# Reshaping a nanobody against a gene transfer agent family protein

Picture a phenylalanine at the very end of a helix, its ring broad and greasy, with a second phenylalanine one turn behind it. That was the landmark of our site, on a gene transfer agent family protein from Hyphomicrobiales.

The target: MSKPNLKAEFVSEWADGEFLFALKAGQIEELEKICDEGIGKIAFRCFSGTDFTYKHVRETIRLALIGGGMPAVEAERKAKTYIDGCPIDHQGDPFSNLKTARKVLQAVYFGWEDLPPLGEAEAGETPATEPTSETSEQPS

The starting nanobody: QVQLVESGGALVQPGGSLRLSCAASGFTVSRYFMRWYRQAPGKEREWVAGMSGFTDPTSYEDSVKGRFTISRDDARNTVYLQMNSLKPEDTAVYYCNVFIGDDYWGQGTQVTVSS

Backbone model:
């Protein structure tokens, strides 16, 4: 960990448990190969609302589980169970597949920071709590 | 805590220009992916433009490329969308967005392009 005060990994609730998510160099290279584009564009697509593809979301999560230590066969099984044929996002769900993929890419790009107490799992949906959801009457 | 407030939406003639502003509080705009979306009645919200906290790249939906420019003013913690050569198809509510562990949206500002 050479970046100041930041980690490119995090623990978050997702699917059926709590997992370490980390896209390490090998997983980033694999993701870029699968998506046929660079990590910067993958991140932009995932943050562009409807411009991402199913593959962007699925493979970001799967590879981040692997980088966090999950065996590859298990990561694929979880992707089949909890991503394939499942909603990509759901309003009010801070642990949706889309939001989980975005957390992974944000951690890779900017590091994991500015969330409730550092090192805490996904409490970082920092809806700003106080009325962020009131401030945005979100169509989704 | 995290807040986004859009402004600058108006009724304009085709071919006109308009600048939207998104004033942000509770976070620093240069450290996150900032985006503009729009939603026309009866349609899905669509991504329009985005920028990161890095110098490059800014990115645009094909239909607005060359006409719209996203920019930011770090001293005011504000993101802008300069819209030129406006077309009736650009009529929509425009939303500012940031992702910080979850999506945060502003209330939107209405842009109407018509004679």
């Amino acid at each position: 960990m050479s970046k100041p005060n930041l980690k490119a990994e995090f623990v978050s609730e997702w699917a059926d448990g709590e997992f370490l998510f980390a896209l390490k160099a090998g997983q980033i290279e694999e993701l870029e190969k699968i998506c046929d584009e660079g990590i910067g564009k993958i991140a932009f697509r995932c943050f562009s609302g409807t411009d991402f593809t199913y593959k962007h979301v699925r493979e970001t999560i799967r590879l981040a589980l692997i980088g966090g230590g999950m065996p590859a066969v298990e990561a694929e099984r979880k992707a089949k169970t909890y991503i394939d044929g499942c909603p990509i996002d759901h309003q009010g769900d801070p642990f949706s597949n889309l939001k989980t993929a975005r957390k992974v890419l944000q951690a890779v790009y900017f590091g994991w920071e500015d969330l409730p107490p550092l090192g805490e799992a996904e409490a970082g949906e920092t809806p700003a709590t106080e009325p962020t959801s009131e401030t945005s009457e979100q169509p989704s | 805590q995290v807040q986004l407030v859009e402004s600058g939406g108006a009724l304009v003639q085709p071919g006109g220009s308009l600048r939207l502003s998104c004033a942000a509080s509770g976070f620093t705009v240069s450290r996150y992916f900032m985006r503009w979306y729009r939603q026309a009645p009866g349609k899905e919200r669509e991504w329009v433009a985005g920028m990161s906290g890095f110098t490059d790249p800014t990115s645009y939906e094909d239909s607005v490329k060359g006409r719209f420019t996203i920019s930011r003013d770090d001293a005011r913690n504000t993101v802008y969308l300069q819209m030129n050569s406006l077309k009736p198809e650009d009529t929509a509510v425009y939303y500012c967005n940031v992702f910080i562990g979850d999506d945060y949206w502003g209330q939107g500002t209405q842009v109407t392009v018509s004679s």

Every structure and binding outcome here came from computation, and none was measured. Residues are numbered sequentially along each chain, without an antibody numbering scheme. A script chose the changes, always in the binder, and each mutant was built on and compared with the best design so far, the reference. The first reference was the starting nanobody, which had no reliable pose on the target.

## Arg31Leu + Tyr104Met

Of the two, the reference and this mutant, neither was predicted to be the better binder. CDR1 lost a charge and CDR3 an aromatic ring, but with neither design placed reliably, there were no contacts to compare. The reference stayed.

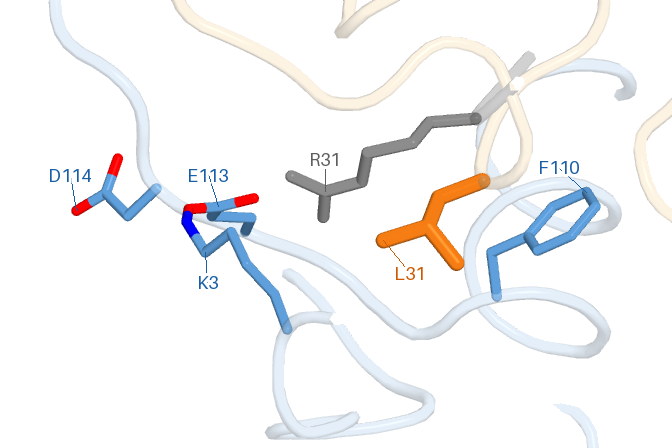
Arg31Leu with target Lys3, Phe110 and Glu113, showing the old side chain in gray, the new in orange and the target in blue. Dashes in these pictures mark polar contacts in a single prediction; the discussion ignores those that don't recur across predictions.

## Ile100Asn

This mutant was predicted to bind better. A defined pose appeared, with CDR3's Asn100 lying against target Trp112 and Leu115 and hydrogen bonding to the backbone of Glu113. Isoleucine's side chain cannot make that bond, so the amide plausibly helped locate the loop. This became the reference.

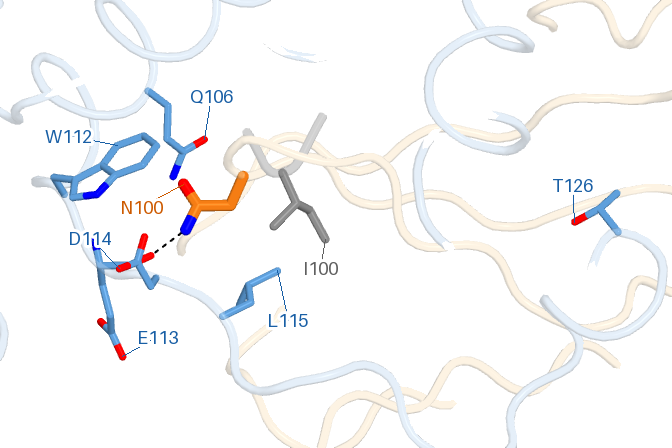
Ile100Asn with target Trp112, Glu113 and Leu115.

## Phe99Asp + Asn100Trp

Here the model expected binding to fall. Binder Phe99 had rested against target Phe47, Lys99, Arg102 and Lys103. Aspartate might seem to suit those positive charges, but it offers little greasy surface, and tryptophan replaced the neighboring amide. Either could explain why the pose became uncertain.

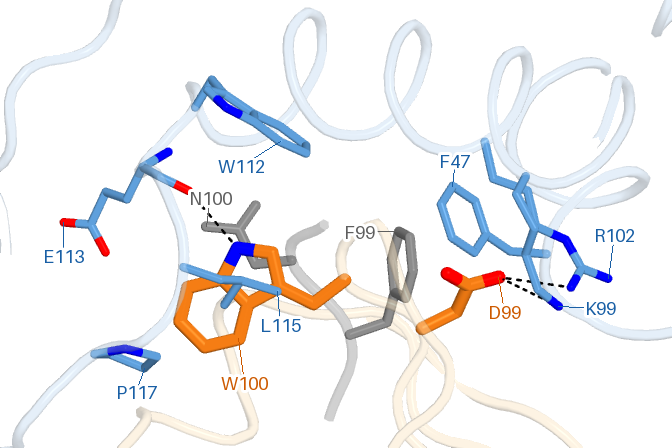
Phe99Asp + Asn100Trp with target Phe47, Arg102, Trp112 and Glu113.

## Tyr32Asp + Pro57Asn

Carrying these changes, the binder was predicted to do far worse than the reference. Tyr32 in CDR1 had leaned on target Gln106 and Leu115, and Pro57 in CDR2 on target Phe44. Both gave way to small polar residues, probably poorer at packing, and no dependable pose remained.

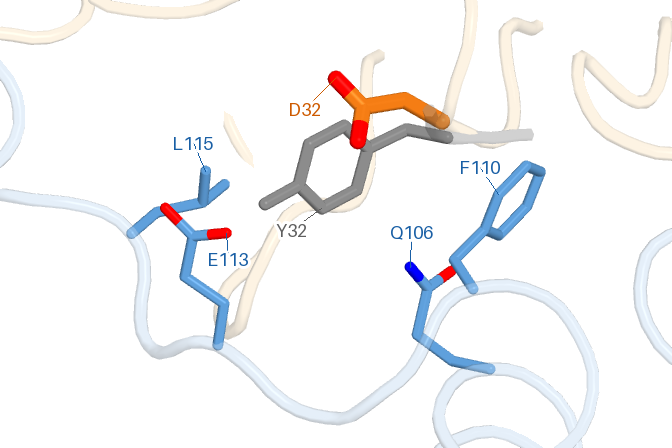
Tyr32Asp, overlaid on the earlier pose, with target Gln106 and Leu115.

## Gly26Arg + Phe33His + Pro57Ser

Between this mutant and the reference, the predicted better binder was the reference, by far. Phe33 in CDR1 had nestled among target Ala43, Phe44, Phe47, Tyr109 and Phe110, a hydrophobic cluster likely ill suited to polar histidine. But Pro57 went too, as did Gly26, which had grazed target Pro116, so the vanished pose had no single culprit.

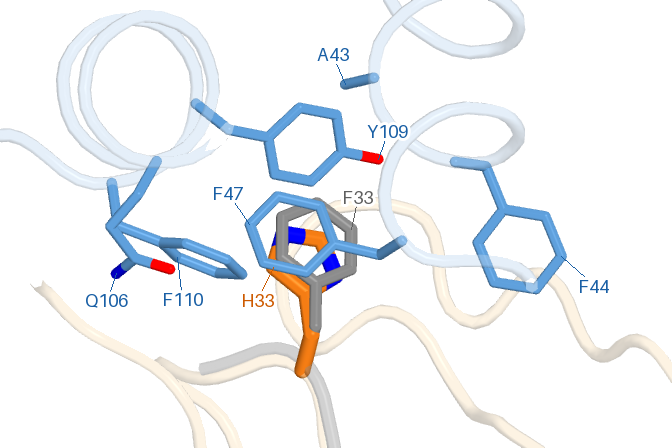
Phe33His, overlaid on the earlier pose, amid target Phe44, Phe47, Tyr109 and Phe110.

## Tyr32Thr + Phe99Leu

This mutant was modelled as binding far worse. Two rings were removed, one from beside target Gln106 and Leu115, the other from beside target Phe47 and the basic residues. The binder could no longer be placed, and this mutant alone could not say which change mattered.

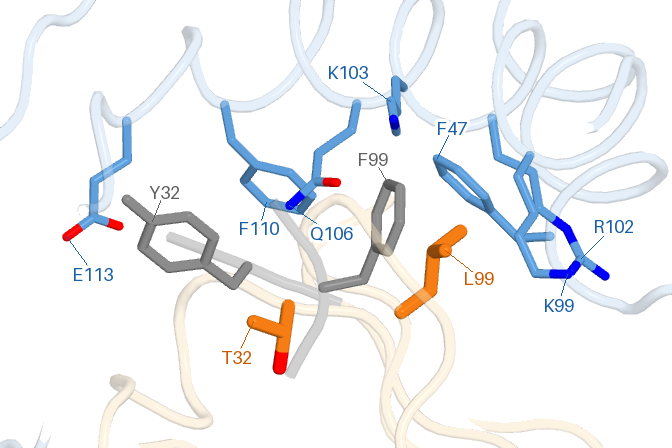
Tyr32Thr + Phe99Leu with target Phe47, Arg102, Lys103 and Gln106.

## Arg31Lys + Phe33His + Gly50Tyr

The model expected binding to fall sharply, and found no settled pose. Arg31 had touched target Pro4, formed a salt bridge with Glu113 and bonded through its backbone to Gln106. Lysine kept the charge, but histidine again replaced Phe33, and a bulky tyrosine may have crowded target Phe44, which Gly50 had only brushed.

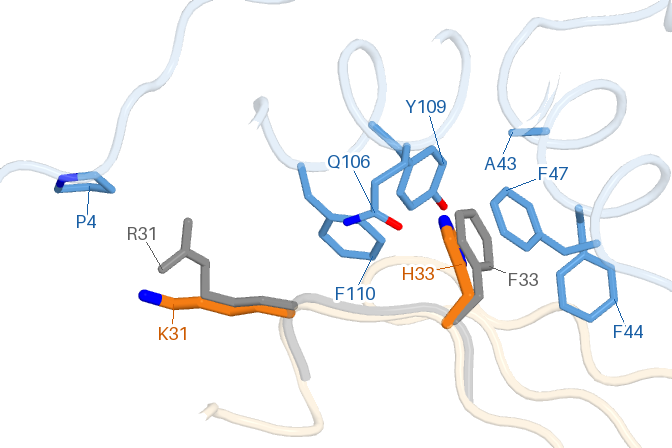
Arg31Lys + Phe33His, overlaid on the earlier pose, with target Pro4, Phe44, Phe47 and Phe110.

## Ser59Arg + Tyr104Asp

With this pair, predicted binding was worse than the reference's. Ser59 in CDR2 had sat against target Phe44, and Tyr104 against target Leu115 and Leu118. Putting charges beside those greasy partners may be what unsettled the pose.

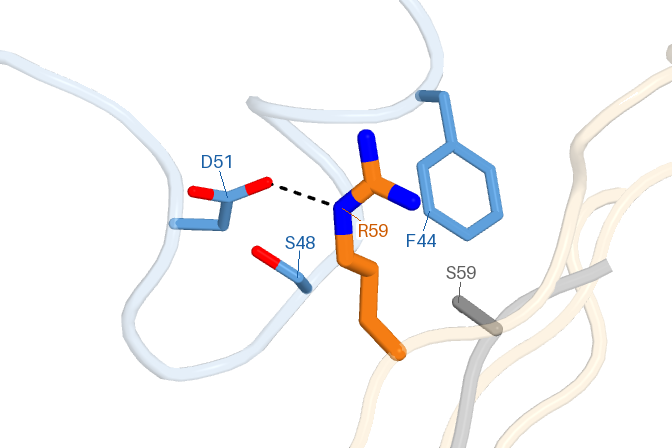
Ser59Arg with target Phe44, Ser48 and Asp51.

## Phe33Thr + Asn100Phe + Asp102Asn

Of the two designs, the reference was predicted to bind far better. Threonine was probably too small for the target's aromatic cluster, and phenylalanine could not supply Asn100's hydrogen bond. Binder Asp102 had made only glancing contact with target Pro94. Again the pose was lost.

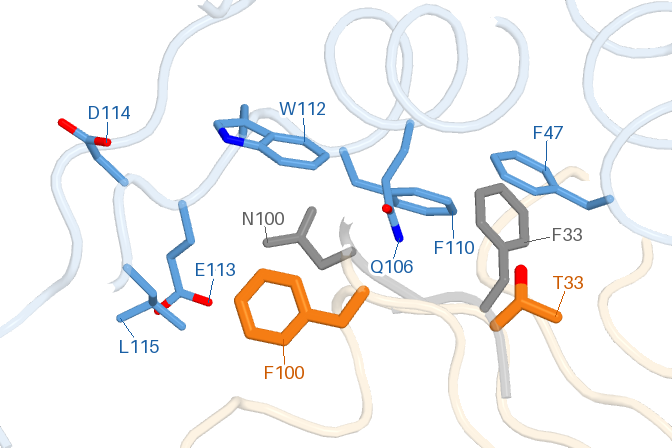
Phe33Thr + Asn100Phe with target Phe47, Phe110, Trp112 and Glu113.

## Tyr32Trp + Phe33Lys + Asp103Glu

This mutant was expected to bind far worse, and had no trustworthy pose. Lysine put a charge where Phe33 had been surrounded by rings, the likeliest problem. Position 32 also grew, however, while Asp103, which had just skimmed target Ser136, was lengthened.

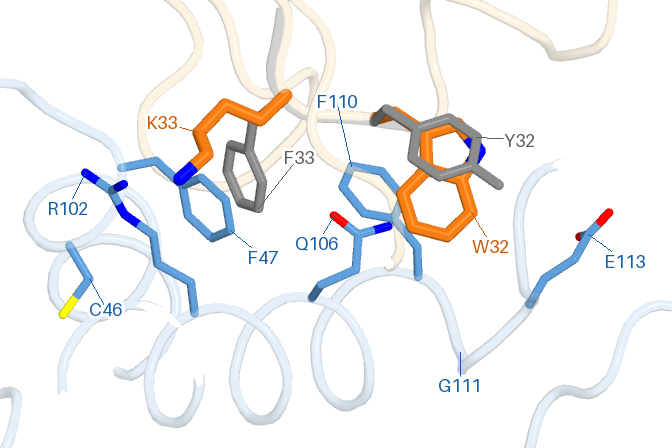
Tyr32Trp + Phe33Lys, overlaid on the earlier pose, with target Phe47, Gln106 and Phe110.

## Tyr32Glu

For this change, the model expected a steep fall in binding. Here one substitution was enough to lose the pose. Glutamate presumably could not replace the ring's packing on target Gln106 and Leu115, and may have been repelled by nearby target Glu113.

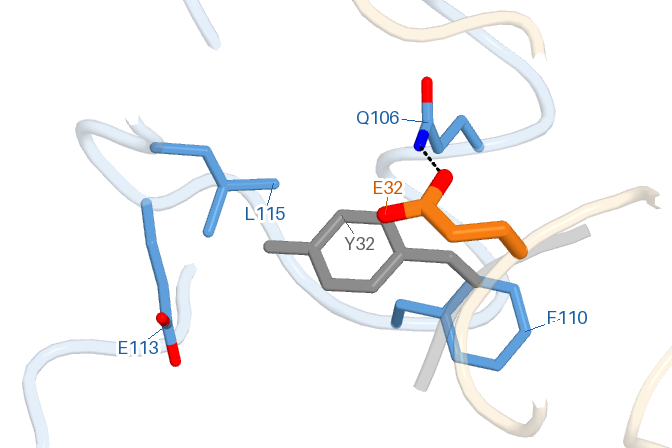
Tyr32Glu with target Gln106, Glu113 and Leu115.

## Arg31Leu + Pro57Arg + Ser59His

Carrying these three, the binder fell far below the reference in predicted binding. Leucine could not keep Arg31's salt bridge to target Glu113, and two compact residues against target Phe44 became larger ones. Any of these might have cost the pose.

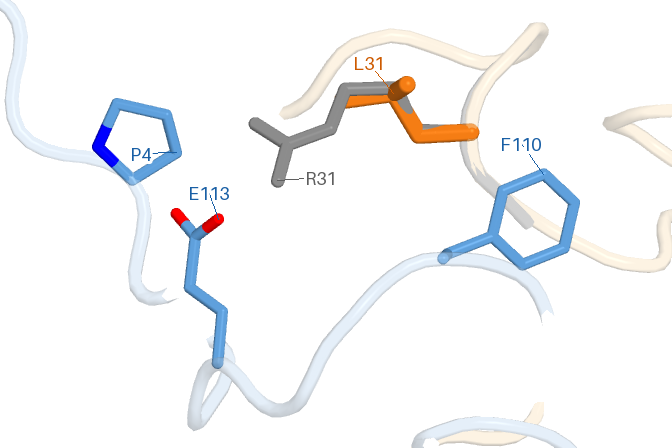
Arg31Leu, overlaid on the earlier pose, with target Pro4, Phe110 and Glu113.

## Gly50Thr + Tyr104Leu

Of the two, this mutant was predicted to be much the better binder. Where glycine had scarcely reached target Phe44, Thr50 pressed against Phe44 and Phe47 and hydrogen bonded to Phe47's backbone. Threonine's methyl and hydroxyl seem well matched to that double job. Leu104 kept contact with target Leu118 but left Leu115.

The pose shifted. Binder Ser59 gained a hydrogen bond to target Ser48, and binder Arg35 lost one to target Phe47's backbone. The backbone bond to target Gln106 passed from binder Arg31 to Phe99. Neither change was tested alone, and both entered the new reference.

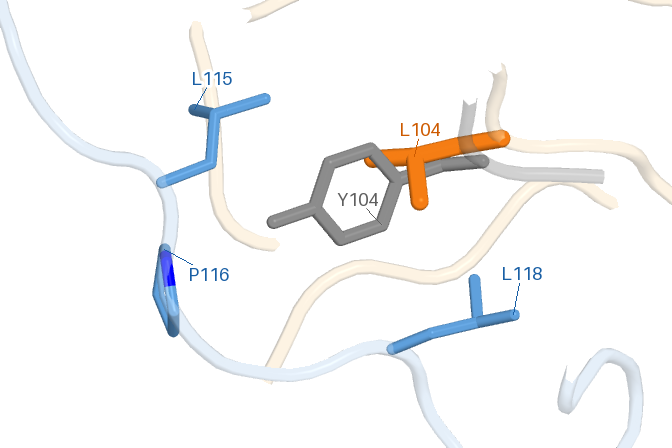
Tyr104Leu with target Leu115, Pro116 and Leu118.

## Ser30Tyr + Phe33Tyr + Asn100Ile

This mutant was modelled as binding worse. Tyr33 stayed in the aromatic cluster, but as the pose moved, both it and binder Ser52 lost their packing on target Tyr109; perhaps the extra hydroxyl fitted poorly. Tyr30, like serine, hardly met target Phe110. Ile100 packed on target Leu115, whereas Asn100's contacts had by now become faint.

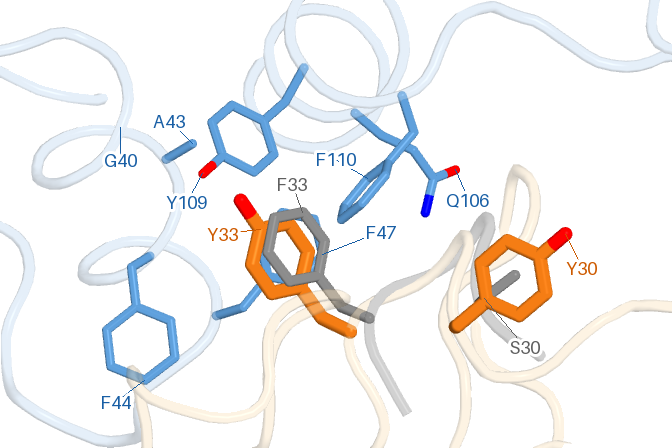
Ser30Tyr + Phe33Tyr with target Phe44, Phe47, Tyr109 and Phe110.

## Ser52Ala + Phe54Asn + Phe99Leu

Here the model expected binding to rise. In CDR2, Ala52 still lay against target Phe44 and Tyr109, without serine's hydrogen bond to Tyr109, and position 54 moved from target Tyr109 to Phe110. Leu99 let go of target Lys99 but kept Phe47, Arg102, Lys103 and the backbone bond to Gln106.

In the shifted pose, binder Phe33 gained packing and a backbone bond with target Gln106, and binder Gly101 a backbone bond with target Lys103. Smaller side chains may have let the main chain settle closer. All three changes entered the reference. Leucine's acceptability here also cast suspicion on Tyr32Thr, its earlier partner.

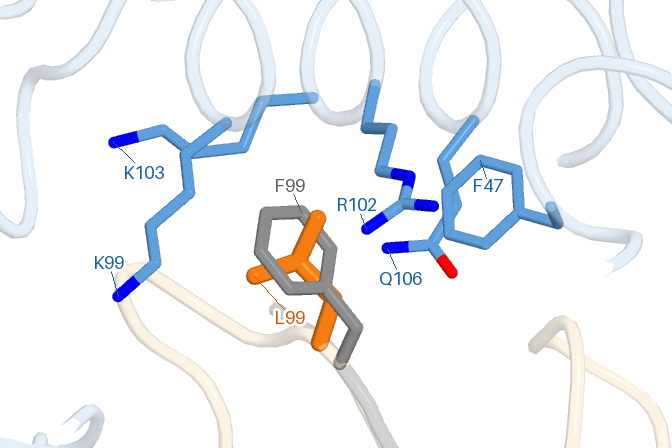
Phe99Leu with target Phe47, Arg102, Lys103 and Gln106.

## Gly26Leu + Phe33Trp + Ser59Asn

With these changes, the binder was predicted to do far worse than the reference. Trp33 kept phenylalanine's neighbors, but the pose moved, and binder positions 33 and 99 both lost their backbone bonds to target Gln106. Binder Ala52 also left target Tyr109, and binder Leu99 left target Lys103. The larger ring may have wedged the surfaces apart.

Leu26 found no lasting contact, and Asn59 bonded to target Asp51 instead of Ser48. New hydrogen bonds from binder Arg31 and Asn100 apparently did not compensate.

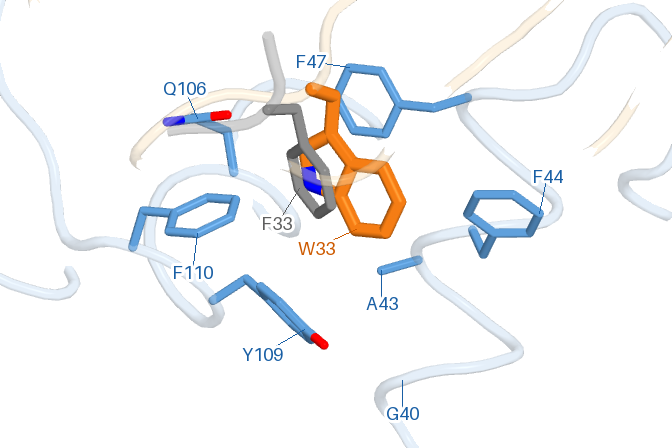
Phe33Trp with target Phe44, Phe47, Gln106, Tyr109 and Phe110.

## Thr50Gly + Asn100Ile

Between these two designs, the predicted better binder was the reference. Glycine gave up the packing and hydrogen bond at target Phe47 and only grazed Phe44, while Ile100 rested on target Leu115 as asparagine had. The pose shifted, parting binder Phe33 from target Gln106 and breaking binder Arg31's bond to target Phe110's backbone. The contacts pointed toward the loss of threonine, without isolating it.

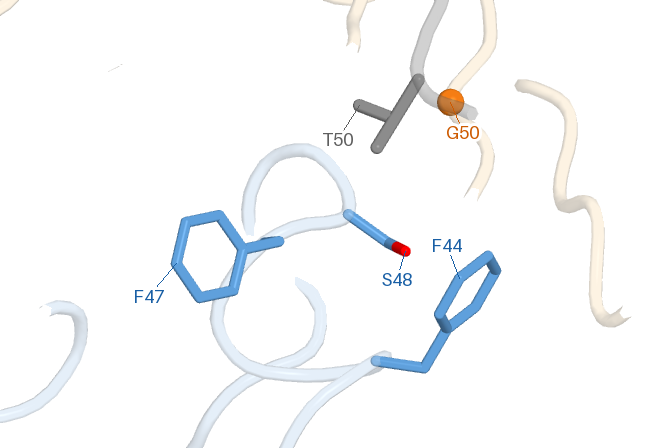
Thr50Gly with target Phe44, Phe47 and Ser48.

## The overall best design

The best design carried Gly50Thr + Ser52Ala + Phe54Asn + Phe99Leu + Ile100Asn + Tyr104Leu. It had a confidently modelled interface and was predicted to bind far better than the starting nanobody.

Its sequence: QVQLVESGGALVQPGGSLRLSCAASGFTVSRYFMRWYRQAPGKEREWVATMAGNTDPTSYEDSVKGRFTISRDDARNTVYLQMNSLKPEDTAVYYCNVLNGDDLWGQGTQVTVSS

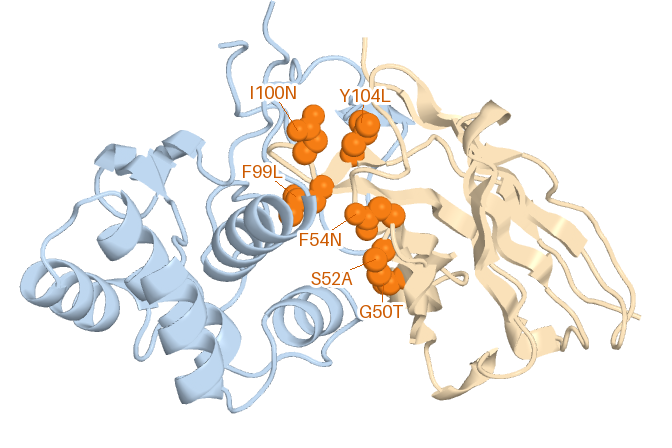
The whole final complex, with the target in pale blue, the binder in pale orange and side chains that differ from the start as orange spheres.

## What this target wants from a binder

The predictions favored phenylalanine at binder position 33, amid target Ala43, Phe44, Phe47, Tyr109 and Phe110, and tyrosine at 32, packing on target Gln106 and Leu115 and hydrogen bonding to Glu113. Every mutant that replaced either did worse, though only Tyr32Glu was tested alone.

Around target Phe44, they favored compact binder residues: Thr50, which also bonded to target Phe47's backbone, with Ala52, Pro57 and Ser59. In CDR3 they favored a hydrophobic residue at 99 and asparagine at 100, although the latter's early hydrogen bond did not persist. Backbone bonds to target Gln106 and Lys103, and salt bridges from binder Asp102 and Asp103 to target Lys99, completed the fit.

On these predictions, the things to avoid were charge against the greasy patches, a smaller, larger or more polar residue at binder position 33, and bulk where compact side chains already met the target's rings.